# Fitting a minibinder to a Rubritalea SH3 domain

The site on this variant SH3 domain-containing protein from Rubritalea mixes tryptophans and tyrosines with acidic side chains and exposed backbone. A binder has to cover the rings while compensating the polar groups for the water it displaces.

Target sequence: MQYEATSDYEVIDRNPLAIKAGDTVKVGRRDEGWDGWVWVSTEDGRGSYVPEELLAEKHAEMGSDVAVTGEFTAKDLSIIKGEVVDCLKEVKGWLWCRNGSGVEGWLPAYLMRAL

Starting 65-residue minibinder: QSFLEYLKEVAARLDGPGVIYKNPKGQITLLSNDGKVRQISEKEYEELKEKYPEYVEENEKLLKQ

The two are predicted to dock like this:
Amino acid sequence: MQYEATSDYEVIDRNPLAIKAGDTVKVGRRDEGWDGWVWVSTEDGRGSYVPEELLAEKHAEMGSDVAVTGEFTAKDLSIIKGEVVDCLKEVKGWLWCRNGSGVEGWLPAYLMRAL
Amino acid sequence: QSFLEYLKEVAARLDGPGVIYKNPKGQITLLSNDGKVRQISEKEYEELKEKYPEYVEENEKLLKQ
């Protein structure tokens, strides 16, 4: 599904969190993000909100170490207004897209328009 | 009214670089007056609060309404 950017979007995180099934993450606060997202961090100090369904214990307390059940990366995609990308999936208001150079990453749906 | 159009209206009422908000993943984000959107760090946000306290206060006030 093709989408067009209605605004520029510039990413600042050059080393985004990446996790896979079997990894352990530390759970952060649940009430500071949008519904269905939870803050997690890895031992190397990287952090991101992730879909809560990725955690083996969806209701784990803040500060708990929890196993991860699937693959996720917090990599966002930088784009410029008018750029067209392929949307490969959507998770809770975020689009996982591929640009014309084959680079993949997340874009917030509210900046995008379906073509 | 779309979320982006709402943000543009808020930015137009502020005397500053644009509107600062949290996006759906909770990231601190700036929609600049020129229409560009970028993430900003917690450090950058604290610096804005120190340099432009009235702007940051009004920005937060307008978004709560």

All structures and binding effects here were calculated, and only experiments could confirm them. Each design was built on and compared with the template, the best design so far.

## K25V and V37R

The binder's loop residue K25 lay against target W37 and W94 and formed a salt bridge with D76. Its V37, in strand 3, paired backbones with target D8 and E10 and touched Y9 and L111. Swapping in valine and arginine, respectively, was predicted to diminish binding. No reliable pose emerged, and the two effects could not be separated.

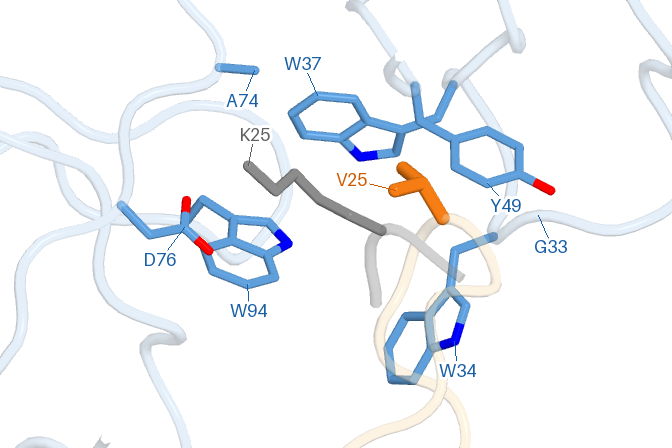
K25V overlaid on the earlier pose, with the old side chain gray, the new one orange and target residues, including W37, D76 and W94, blue. Dashes in these pictures mark polar contacts in a single prediction; only those that persist from model to model count as bonds in the text.

## K25R

Arginine replaced the same lysine beside target W37, W94 and D76. This was predicted to boost binding, and the design became the template. R25 kept those contacts, reached target Y49 and hydrogen-bonded to the A74 backbone, while binder Q27 gained bonds to target Y9 and D76. The flat guanidinium probably suited a pocket both aromatic and acidic.

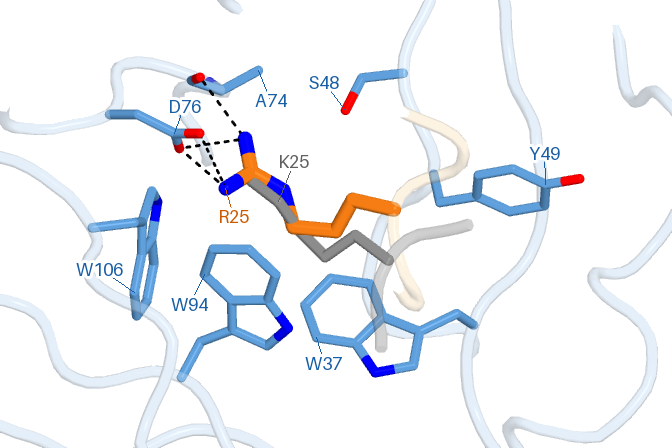
K25R among target W37, Y49, A74, D76 and W94.

## V37R

The binder's valine against target Y9 and L111 was now changed to arginine alone. Predicted binding diminished sharply, and the binder could not be placed with confidence. A long, charged side chain probably fitted poorly where the backbones paired.

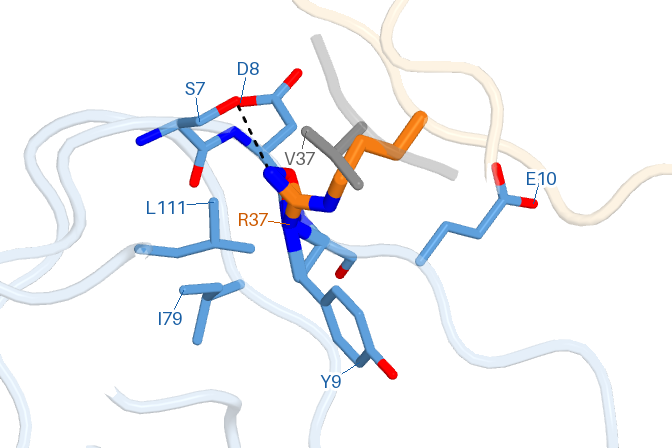
V37R near target D8, Y9, E10 and L111.

## N23S

Binder N23, in strand 1, rested on target W94. Serine left predicted binding essentially unchanged and was not kept. It retained that contact and made a backbone hydrogen bond to target W34, perhaps offset by binder Q27 losing its bond to target Y9.

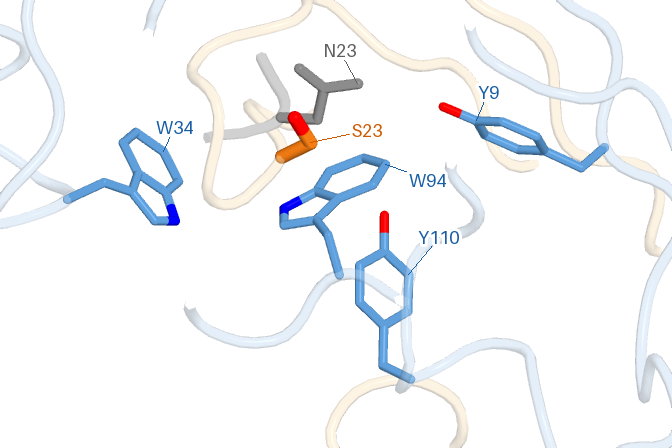
N23S beside target W34 and W94.

## R25Q

Glutamine replaced the binder arginine that lay among the target's rings and paired with D76. The swap was predicted to diminish binding greatly. The pose became uncertain, suggesting that a neutral amide could not stand in for the cation.

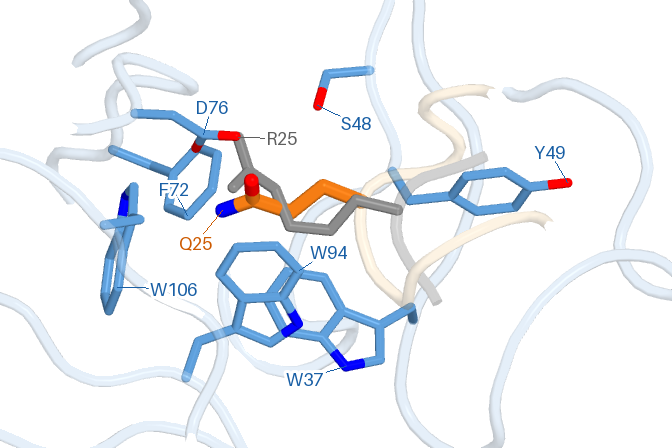
R25Q with target W37, Y49, D76 and W94.

## T29D

T29, in the binder's second strand, had no consistent target contact. Aspartate gave a predicted boost in binding and entered the template. It only grazed target Y9 and Y110, while binder Q39 gained packing against Y9. The tyrosine hydroxyls may have favored a carboxylate, but such faint contacts did not fully explain the gain.

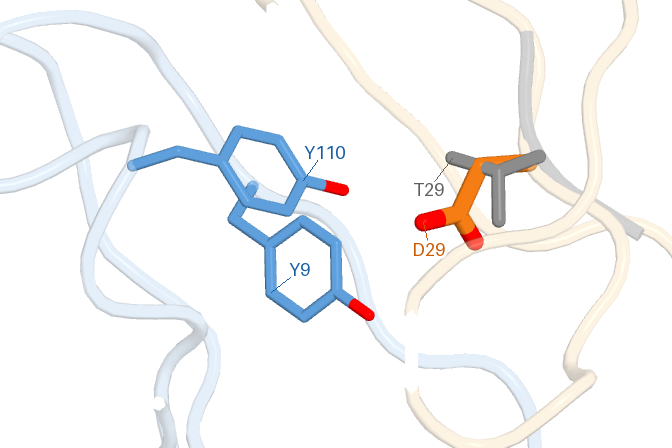
T29D near target Y9 and Y110.

## G26E

Binder G26, also in strand 2, brushed target D31 and Y49. With glutamate there, predicted binding held level, and the template stayed. E26 formed a salt bridge with target R29, a backbone bond to D31 and a hydrogen bond to Y49. Repulsion from nearby target D31 and E32 may have cancelled those gains.

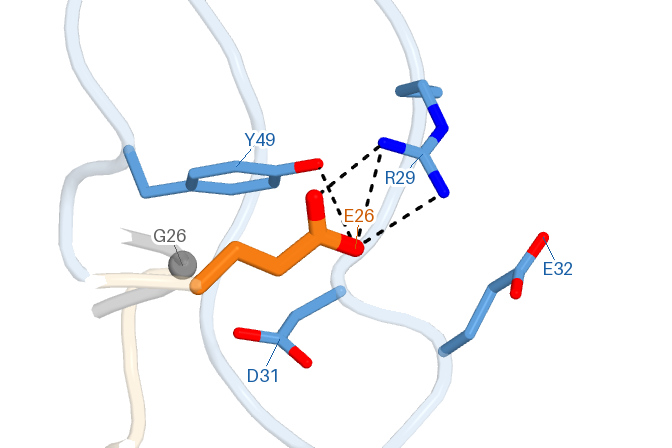
G26E among target R29, D31, E32 and Y49.

## L4F and I40W

The binder's L4, in helix 1, touched target L111, and its loop residue I40 skimmed target I12. Making both aromatic was predicted to diminish binding severely. F4 spread across target T6, S7, Y110 and L111, W40 remained marginal, and binder Y21 lost its hydrogen bond to target Y110. The bulk may have shifted the fit, though neither swap was tested alone.

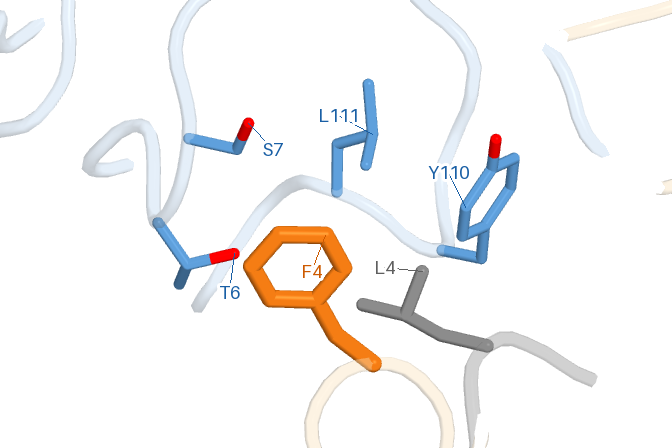
L4F against target T6, S7, Y110 and L111.

## Q39K

In strand 3, binder Q39 hydrogen-bonded to target Y9, D76 and the I12 backbone, and paired its own backbone with target E10. Lysine greatly diminished predicted binding and left no dependable pose. An amide both donates and accepts hydrogen bonds, so a side chain that only donates probably could not sustain this network.

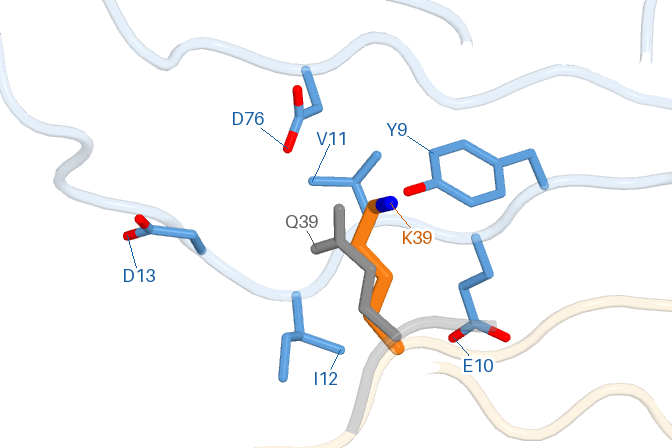
Q39K overlaid on the earlier pose, near target Y9, E10, I12 and D76.

## R25I

Isoleucine replaced binder R25, which touched target W37 and W94 and bonded to A74 and D76. Binding was predicted to diminish steeply, with no trustworthy placement. Hydrophobic bulk apparently could not replace arginine's reach and charge.

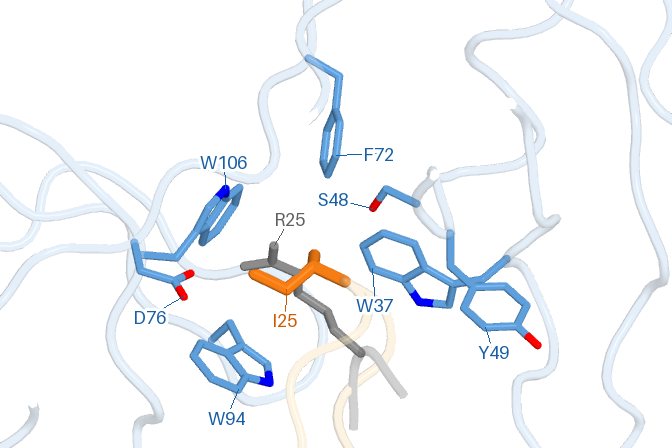
R25I with target W37, Y49, D76 and W94.

## P24I

Binder P24, in strand 1, nestled against target W34, W94 and Y110. Isoleucine made little difference to predicted binding and was not retained. It touched target G93 and W94, seemingly trading one patch for a comparable one.

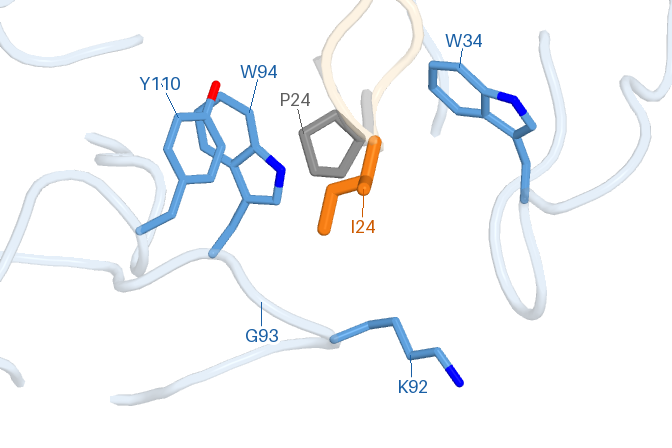
P24I near target W34, G93, W94 and Y110.

## P24A

The same proline, against target W34, W94 and Y110, was trimmed to alanine. Predicted binding stayed about the same, so the template kept proline. A24 met target W34 and W37, suggesting that this position had several workable ways to pack.

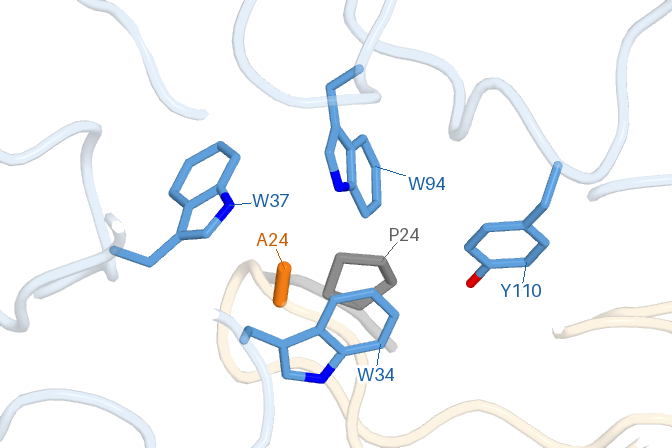
P24A among target W34, W37, W94 and Y110.

## G26M

Methionine replaced the binder glycine at the fringe of target D31 and Y49. The swap was predicted to boost binding and was carried forward. M26 lay against both residues and bonded to D31 through its backbone, while several contacts elsewhere shifted. It plausibly filled the same space as glutamate without the repulsion.

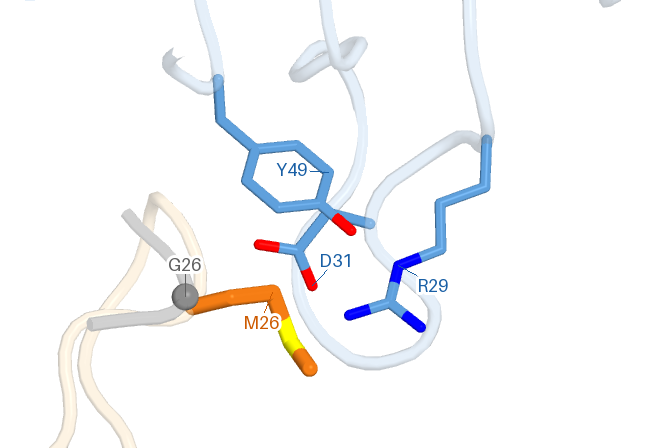
G26M beside target R29, D31 and Y49.

## V37M

Binder V37, over target Y9 and L111, became methionine. This strongly diminished predicted binding. M37 kept the same partners and backbone pairing, so its own contacts offered no explanation, but the binder's helix lost contacts with target T6 and Y110. Taken with V37R, this suggested a need for a compact, strand-favoring residue.

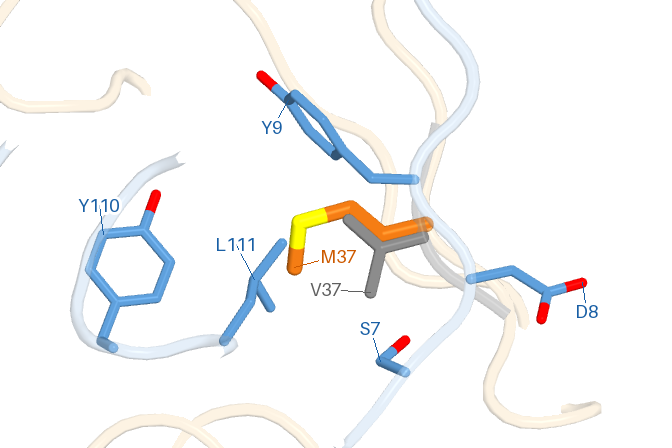
V37M near target D8, Y9 and L111.

## Y21F and N23D

In strand 1, binder Y21 and N23 both touched target Y110, and N23 also met W94 and made a backbone bond to W34. Phenylalanine and aspartate together were predicted to diminish binding substantially. F21 stayed on Y110, whereas D23 lost it but kept the tryptophans. Placing a charge among rings, removing the hydroxyl, or both could have been responsible.

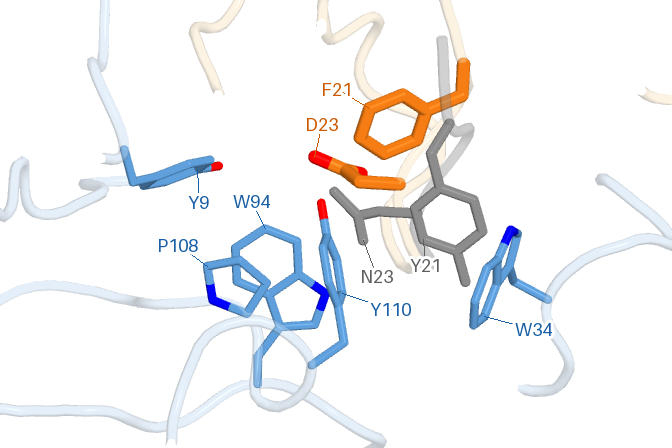
Y21F and N23D with target W34, W94 and Y110.

## N23I and S41P

Isoleucine replaced binder N23, by target W34, W94 and Y110, and proline replaced binder S41, a loop residue just reaching target I12. The pair boosted predicted binding and joined the template. I23 gave up the W34 bond but covered target W94, P108 and Y110, and P41 settled onto I12. Better nonpolar packing was a likely cause, though neither swap could be credited separately.

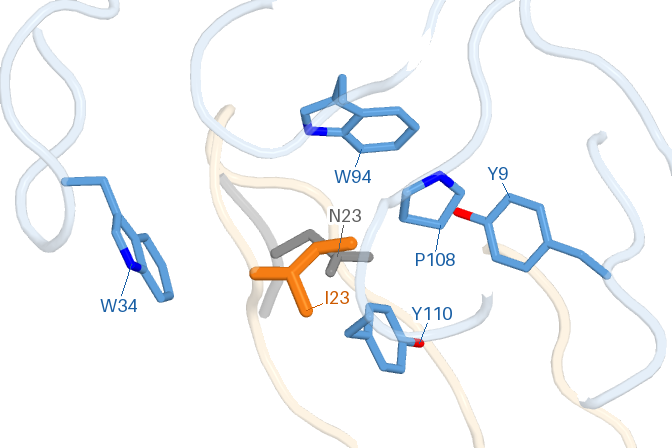
N23I against target W94, P108 and Y110.

## I40Q

Binder I40 had only glancing contact with target I12. Glutamine was predicted to diminish binding drastically, and no convincing pose remained. So slight a contact could not explain this; the isoleucine may have supported the binder's own fold.

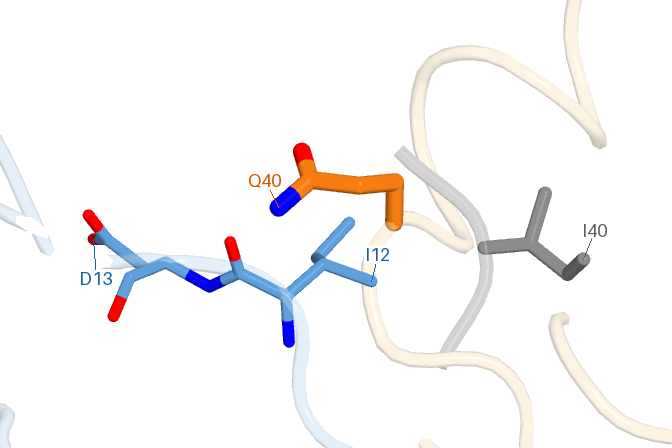
I40Q overlaid on the earlier pose, near target I12 and D13.

## R25E and Q39K

Binder R25 and Q39 both engaged target D76, by salt bridge and hydrogen bond respectively. With glutamate and lysine in their places, predicted binding diminished greatly and the pose was unresolved. E25 probably repelled D76, but Q39K alone had already been very costly.

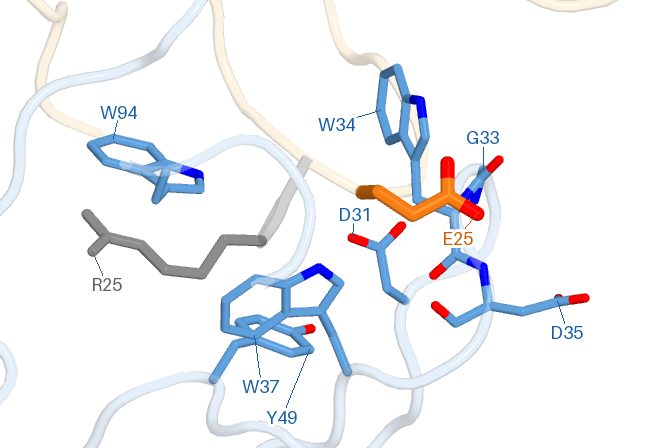
R25E overlaid on the earlier pose, near target D31, W37, Y49 and W94.

## Q27F

Binder Q27, in strand 2, leaned on target W94. Phenylalanine was predicted to diminish binding by a wide margin. F27 lay against target I12 and D13 instead, while binder I23 lost target P108 and Y110. The ring seemed to have pushed the binder into a poorer seating.

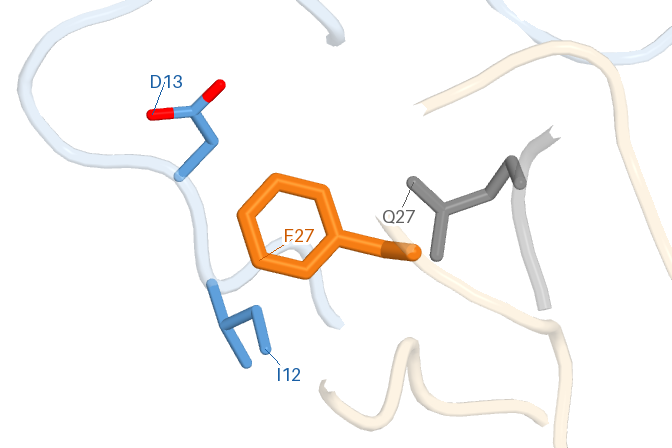
Q27F near target I12 and D13, with the old binder overlaid on the new pose.

## The resulting binder

The best design combined N23I, K25R, G26M, T29D and S41P. Together they were predicted to boost binding greatly over the start, with a confidently modelled interface.

Final sequence: QSFLEYLKEVAARLDGPGVIYKIPRMQIDLLSNDGKVRQIPEKEYEELKEKYPEYVEENEKLLKQ

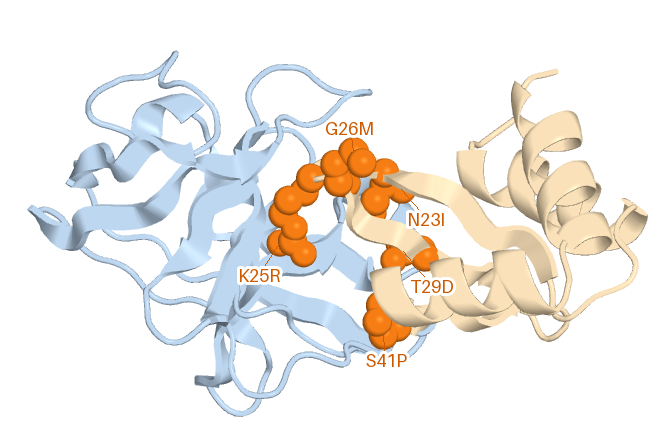
The final complex, with the target pale blue, the binder pale orange and the changed side chains as orange spheres.

## What this target wants

The predictions favored arginine at binder position 25, lying among target W37, Y49 and W94 and paired with D76. They also favored a strand running along the target's D8 to I12 backbone, with compact valine at binder position 37 and glutamine's amide at 39.

Around these anchors, they preferred uncharged packing from binder M26 onto target Y49, and aspartate at 29, which in the final model hydrogen-bonded to target Y9 and Y110. Nonpolar binder I23 and P41 were favored as a pair, while position 24 tolerated both nonpolar alternatives.

The predictions argued against removing the binder's positive charge at 25, lengthening 37, or placing lysine at 39, glutamine at 40 or phenylalanine at 27. The pairs L4F with I40W and Y21F with N23D were also disfavored. Extra contacts alone did not ensure better predicted binding, and a residue that scarcely met the target could still matter.